User: What are we starting from, and how does the binder sit on its target?

Target, a bacterial PqqD family protein: MATPPIDFYSSEALQFKFSNKIMFRELDEESVLLNLNDESYYALNATGTFLWKELVRNQSLANAFVSFKKHYQVETEQAKLDFTELVQRLIDKKFGEIESMAVSGG

Starting antibody Fv: VH: EVQLVESGGGLVQPGGSLRLSCAASGFTSDIYVDHWVRQAPGKGLEWVASISSYNGDTYYADSVKGRFTISADTSKNTAYLQMNSLRAEDTAVYYCAREVLYLVGDLDEYEEYWGQGTLVTVSS VL: DIQMTQSPSSLSASVGDRVTITCRASQSKLISLAWYQQKPGKAPKLLIYSASKLQSGVPSRFSGSRSGTDFTLTISSLQPEDFATYYCQQSSVLEPPWTFGQGTKVEIK

Computed backbone of the complex, before any changes:
């Protein structure tokens, strides 16, 4: 499923919805994702591990991006490229998808 | 309350057999790996065998391959270690341990639980 | 197969001392490393997992670190209840086989 380009400043509009039955195991700064449905796996380097954990911790992609940029202290445009690439890889490997968050009235 | 209880230890002659049990209670996750770890008197810890709940795969230390078999009965929430062709060097306290695997949406906590151990003595 | 070399085999220390224990892996692989404390007649207790993550309920004076194939457990200020034997343990990423270090006995001076 193709995803639209991420709008990093559309705060709280988009979230990452995780696929079911995904296991996460840390190995110091790196990690492994295991899909328990088909026993496939995907290794995450330190940057990918940090991103995964921020996606789990934050409801919106915008908040996860803010945390990502702050942690790695890179220029905003480079951070957008890196963040988008990492999220897209997670989507391509079927670890989740982007969806709109519920909108409060008013 | 989460608990693992080993049983089935005892005194056996060389070449004999014993079956150890690890009864689990209070666990809410069905995705885990069960391990057997042994400790000979005055010695360190030695991993023996493992079984994964999610695919049934089994793993053995070289020192026990061909003699020991790990299995599980999920209806009784119990893992087993069948020990055949026992030798004096198999004398040890045998612990079971459960490694609970994280799923997405759980923010973290590694969970590992141990039983109190059961003594196996292999002696003439 | 991967071998773990743990040192020292024993040490004597006083309450309040900083204590360090080292494990060296024989190969540079994807390694999940844990540290355990064991007291006589008791099952091992997990202190540190994933090389540096503190297990829930474990005092913050315990910490773990990694440099290449060298892993270190540190007790920043030894307490009376810390006299025990400590083991490192490693496993590969996707396979349950565990390998334990030989142990380090920490004794009161």

Reply: The starting Fv has no reliably predicted position on the target. Structures and outcomes here are all computed, with effects judged by comparing modelled interfaces, and nothing is measured. H: and L: mark the heavy and light chains, each numbered sequentially. Every design is compared with the parent, the best design so far.

User: What does L:S50L do in CDR-L2?

Reply: It is predicted to destabilize the complex. A small hydroxyl side chain becomes a larger hydrophobic one, but neither version docks convincingly, so contacts cannot explain the loss.

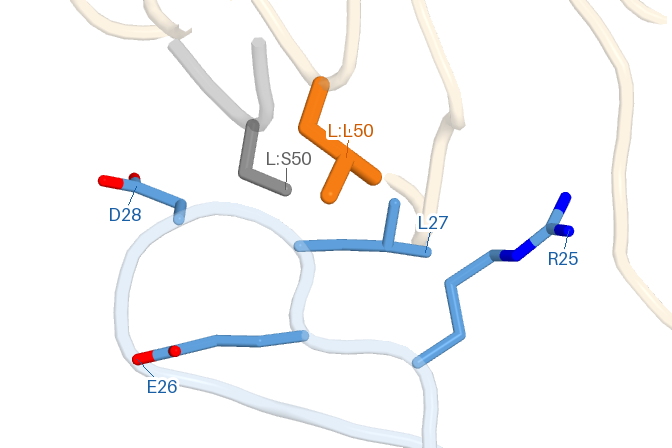
L:S50L beside target R25, E26, L27 and D28, with the old side chain gray, the new one orange and target residues blue. Only one of the repeated predictions is pictured each time, with dashes for its possible hydrogen bonds; the text follows the consensus of the predictions, so the two can differ.

User: What about H:Y54M, H:Y102K and L:L94Y together?

Reply: The modelled interface deteriorates. CDR-H2 and CDR-H3 each lose an aromatic ring and CDR-L3 gains one. The pose stays uncertain, and no single mutation can be blamed.

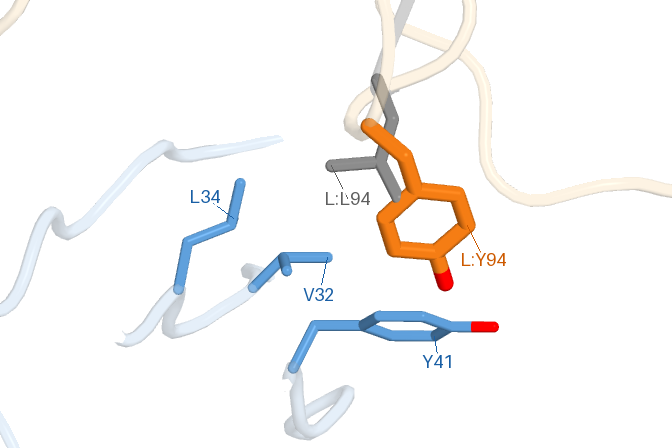
L:L94Y with target V32, L34 and Y41.

User: And H:N55F with L:L94S?

Reply: This pair is predicted to destabilize the complex. CDR-H2 becomes more hydrophobic and CDR-L3 more polar, with no dependable pose to interpret.

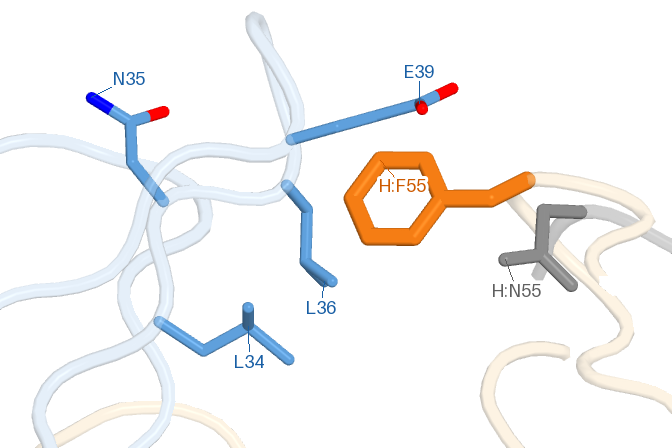
H:N55F with target L34, N35, L36 and E39.

User: How does H:E99W fare in CDR-H3?

Reply: The modelled interface deteriorates. A bulky ring replaces a negative charge, and the binder's placement remains unresolved.

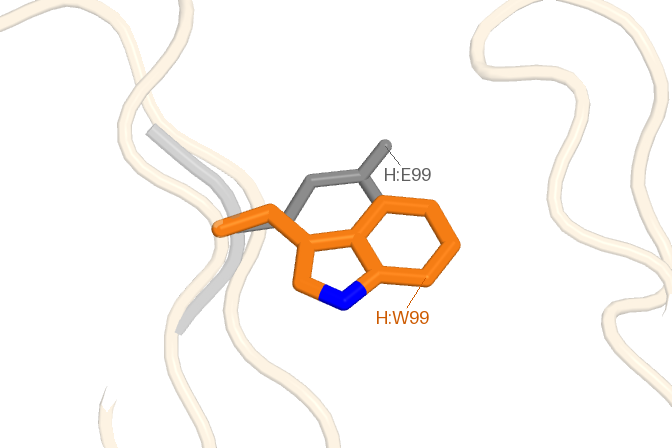
H:E99W, with the old binder overlaid on the new pose and no target residue close enough to draw.

User: What happens with H:Y102P, in the same loop?

Reply: It is predicted to stabilize the complex, and this design becomes the parent. A credible pose appears, with H:P102 against target R25. Proline restricts the backbone, so it may hold CDR-H3 in a shape that suits this target strand.

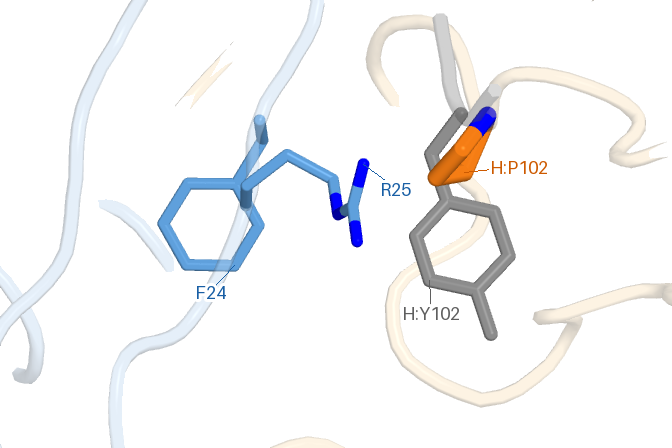
H:Y102P with target F24 and R25.

User: What do L:I31V, L:S52A and L:L94Y do?

Reply: The modelled interface deteriorates sharply, and the pose becomes uncertain again. In the parent, L:I31 grazes target L27, L:S52 hydrogen-bonds to target D28, and L:L94 rests against target Y41. Alanine cannot make that side-chain bond, and tyrosine may crowd its neighbours, but the effects cannot be separated.

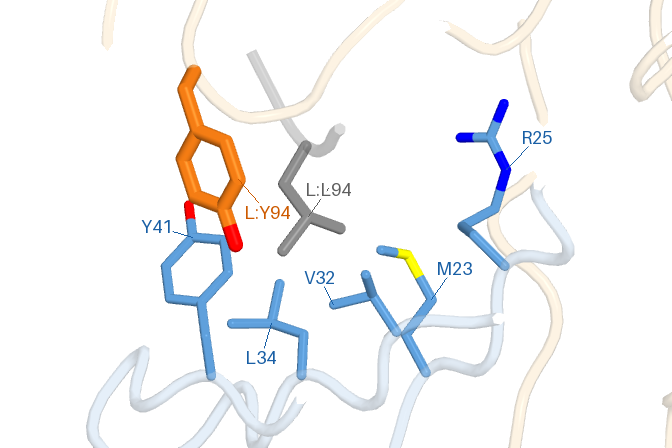
L:L94Y, overlaid on the parent's pose, with target M23, R25, V32, L34 and Y41.

User: How about H:L107M with L:S32Y?

Reply: The modelled interface is essentially unchanged, so the parent stays. H:L107 lies against target F24, K53 and V56, whereas methionine finds no lasting contact. In CDR-L1, L:Y32 trades serine's hydrogen bond to target R25 for packing against R25 and L27. Gains and losses may cancel.

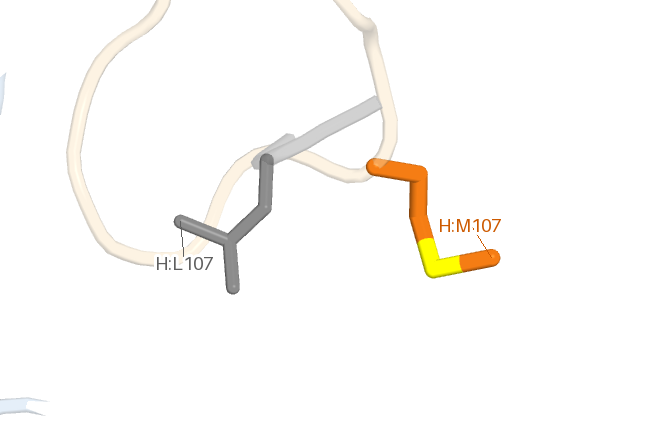
H:L107M, with the old binder overlaid on the new pose and no target residue close enough to draw.

User: And H:L101M with L:L94G?

Reply: Together they are predicted to destabilize the complex. The parent's leucines touch target M23 and Y41 respectively, and the variant has no reliable pose. Glycine removes a side chain and methionine is more flexible, so either could loosen the hydrophobic fit.

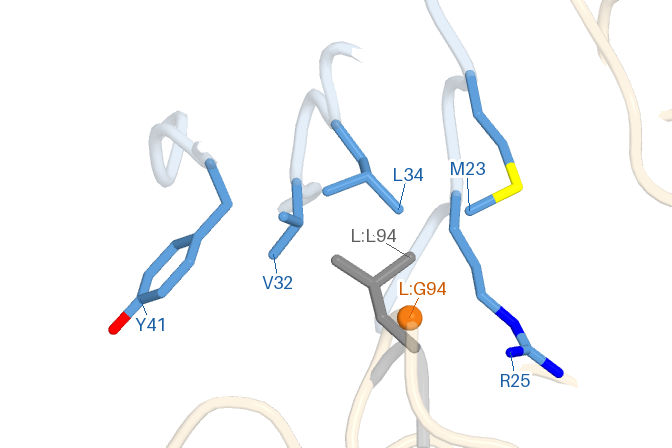
L:L94G with target M23, R25, V32, L34 and Y41.

User: What does H:E99W do on this parent?

Reply: It is predicted to destabilize the complex severely. Here H:E99 forms a salt bridge with target R25, which tryptophan cannot replace, and the defined pose is lost. Since the mutation also hurts the starting design, the acid seems valuable, though added bulk may contribute.

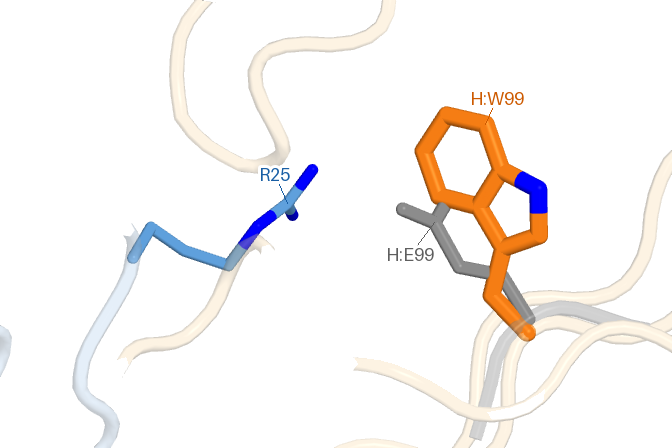
H:E99W, overlaid on the parent's pose, with target R25.

User: What about H:D57K with L:S32A?

Reply: The modelled interface improves, and both mutations carry forward. In CDR-H2, H:D57 sits close to the like-charged target E39, and lysine turns that repulsion into a salt bridge. L:A32 gives up the hydrogen bond to target R25 and only brushes R25 and L27, while H:L107 loses target F24. The charge reversal is the likelier cause, but it is not tested alone.

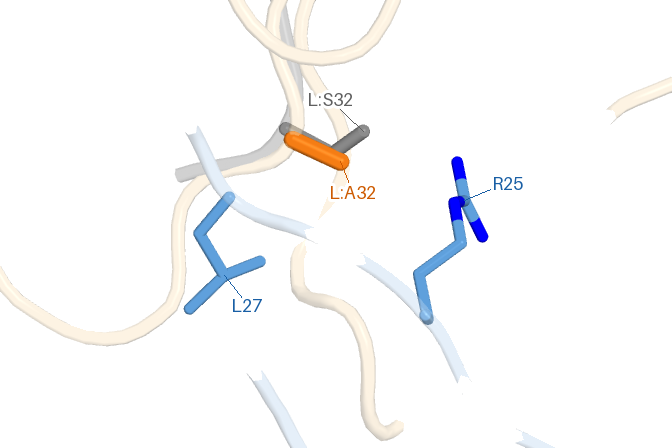
L:S32A with target R25 and L27.

User: How does H:V104L do in CDR-H3?

Reply: The predicted stability hardly moves, and the parent is kept. Valine nestles among target F18, I22 and W52, with a backbone hydrogen bond to I22. Leucine keeps F18 and W52 but loses both interactions with I22. Nearby, H:L107 regains target F24 and H:L103 leaves target K21, so the loop seems to shift without net benefit.

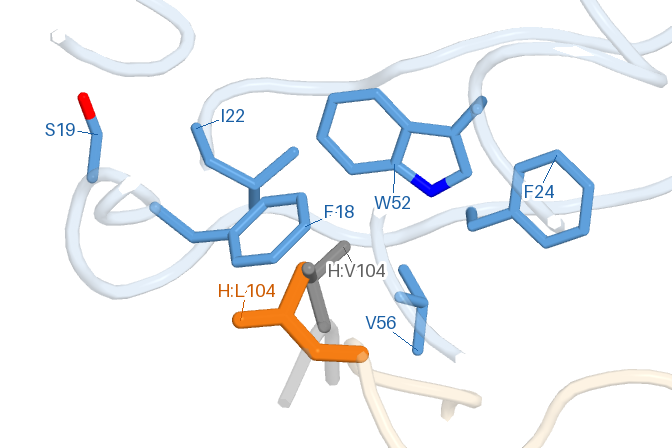
H:V104L with target F18, S19, I22, F24, W52 and V56.

User: What comes of H:L107I, H:E109K and L:L94I?

Reply: The modelled interface improves greatly, making this the new parent. H:L107 has no persistent contact in the previous parent, but isoleucine packs against target F24 and the helix residues K53, V56 and R57. Neighbouring H:D108 gains salt bridges to target K53 and R57, despite approaching the acidic E26. H:K109, like the glutamate before it, makes no stable contact. L:I94 keeps target Y41, and H:L103 loses target K21. Better seating of CDR-H3 on the helix is a plausible reason, though no mutation can take sole credit.

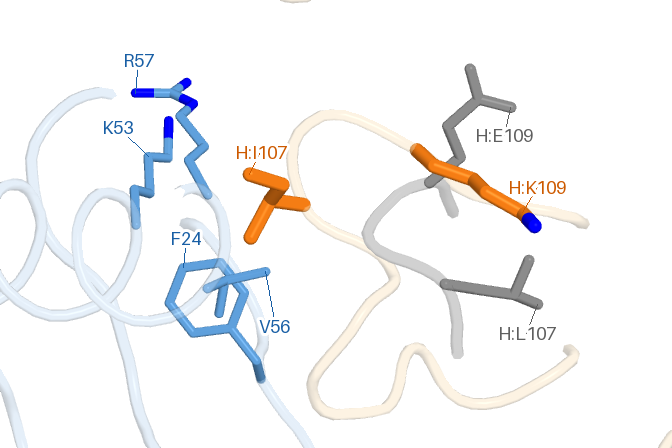
H:L107I and H:E109K with target F24, K53, V56 and R57, the old binder overlaid on the new pose.

User: And H:I31V with L:L30Y, in the first CDR of each chain?

Reply: There is no clear change in the modelled interface, so neither is kept. The shorter valine retains only a faint touch on target L36. Tyrosine packs against target V32 and Y41, where leucine merely skims L27, V32, Y41 and A43.

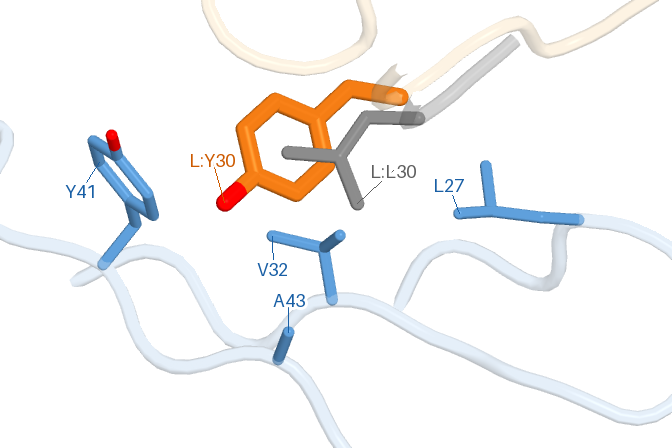
L:L30Y with target L27, V32, Y41 and A43.

User: What does L:L30Y do alone?

Reply: The modelled interface again holds level, and the parent stays. The ring packs against target V32, Y41 and A43, so there is room for it, but closer contact brings no predicted advantage.

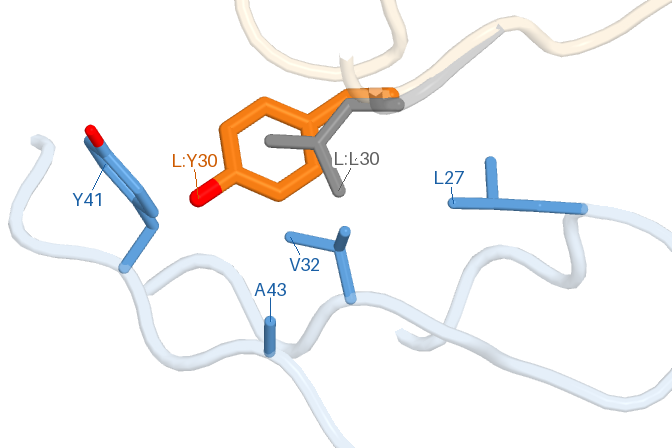
L:L30Y on its own, with target L27, V32, Y41 and A43.

User: How about H:Y54F with L:S91G?

Reply: The pair is predicted to destabilize the complex. Phenylalanine still packs on target L36, and position L:91 still only grazes target R25. However, L:V93 loses target L27. Glycine may loosen CDR-L3, although the missing tyrosine hydroxyl could also matter.

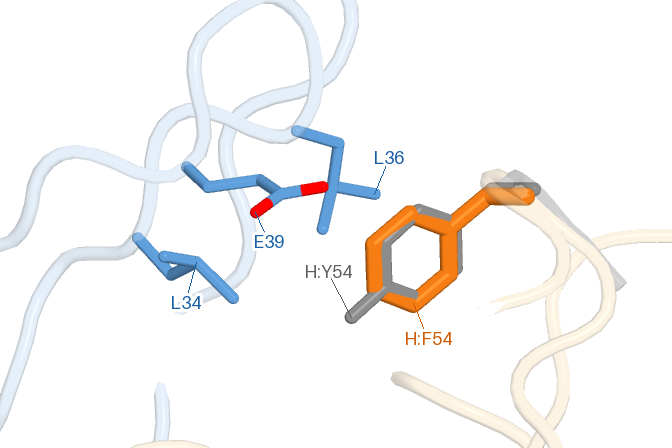
H:Y54F with target L34, L36 and E39.

User: What happens with H:D106N, L:L30Y and L:S91L?

Reply: The modelled interface deteriorates, and the contacts do not show why. Position H:106 has no regular partner either way, L:Y30 packs on target V32 and Y41, and L:L91 skims target R25 as serine does. L:A32 even gains packing on R25. Since L:L30Y alone is neutral, suspicion falls on the other mutations.

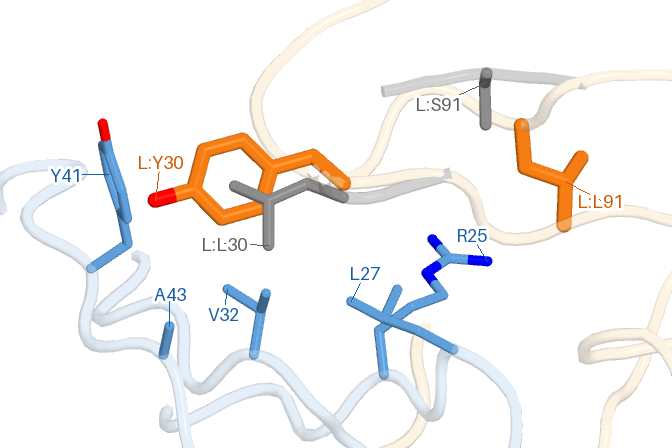
L:L30Y and L:S91L with target R25, L27, V32, Y41 and A43.

User: And L:I31Q in CDR-L1?

Reply: Predicted stability stays about the same, and the mutation is not kept. Both side chains only brush target L27, although L:L30 now settles against target V32, Y41 and A43. This peripheral position seems to tolerate a polar residue.

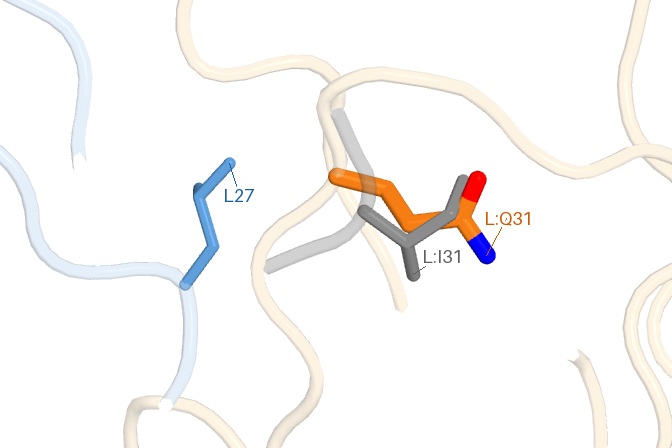
L:I31Q with target L27.

User: Which design is best overall?

Reply: It is the one carrying H:Y102P, H:D57K, L:S32A, H:L107I, H:E109K and L:L94I. Its modelled interface is far better than the starting one, though predicted with only moderate confidence.

Final sequence: VH: EVQLVESGGGLVQPGGSLRLSCAASGFTSDIYVDHWVRQAPGKGLEWVASISSYNGKTYYADSVKGRFTISADTSKNTAYLQMNSLRAEDTAVYYCAREVLPLVGDIDKYEEYWGQGTLVTVSS VL: DIQMTQSPSSLSASVGDRVTITCRASQSKLIALAWYQQKPGKAPKLLIYSASKLQSGVPSRFSGSRSGTDFTLTISSLQPEDFATYYCQQSSVIEPPWTFGQGTKVEIK

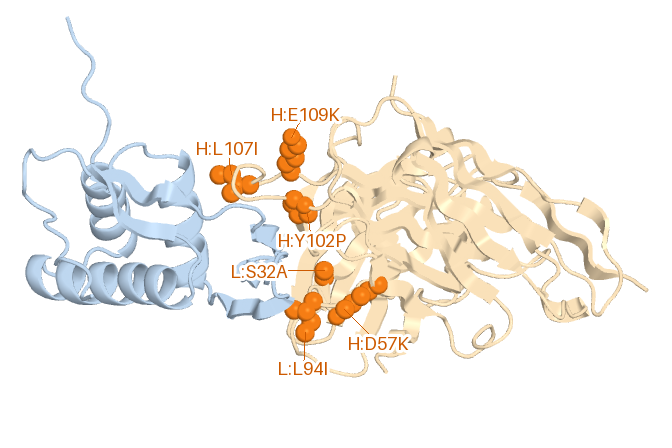
The whole final complex, with the target pale blue, the binder pale orange and side chains that differ from the start as orange spheres.

User: What does this target want from a binder?

Reply: The predictions favor a CDR-H3 that follows the target's strand and reaches its helix. Proline at H:102 and valine at H:104 make backbone hydrogen bonds to target F24 and I22. Aliphatic side chains supply the packing: H:L101 on target M23, H:V104 among F18, I22 and W52, and H:I107 against F24 and the helix.

Complementary charges are favored around this core: acids at H:99 for target R25 and at H:108 for K53 and R57, and lysines at H:57 for target E39 and L:53 for E26. Small hydroxyl residues at L:50 and L:52 hydrogen-bond to the target's E26 backbone and D28, as H:N55 does to E39. H:I31 and H:Y54 cover target L36, L:V93 meets R25, L27 and V32, and a branched aliphatic residue at L:94 meets Y41.

The predictions argue most directly against tryptophan at H:99 and leucine at L:50. An acid facing target E39, replacing L:S91, and tyrosine, serine or glycine at L:94 also look unfavorable, though that evidence comes only from combined mutations. Extra bulk at L:30 or H:104 brings no predicted gain.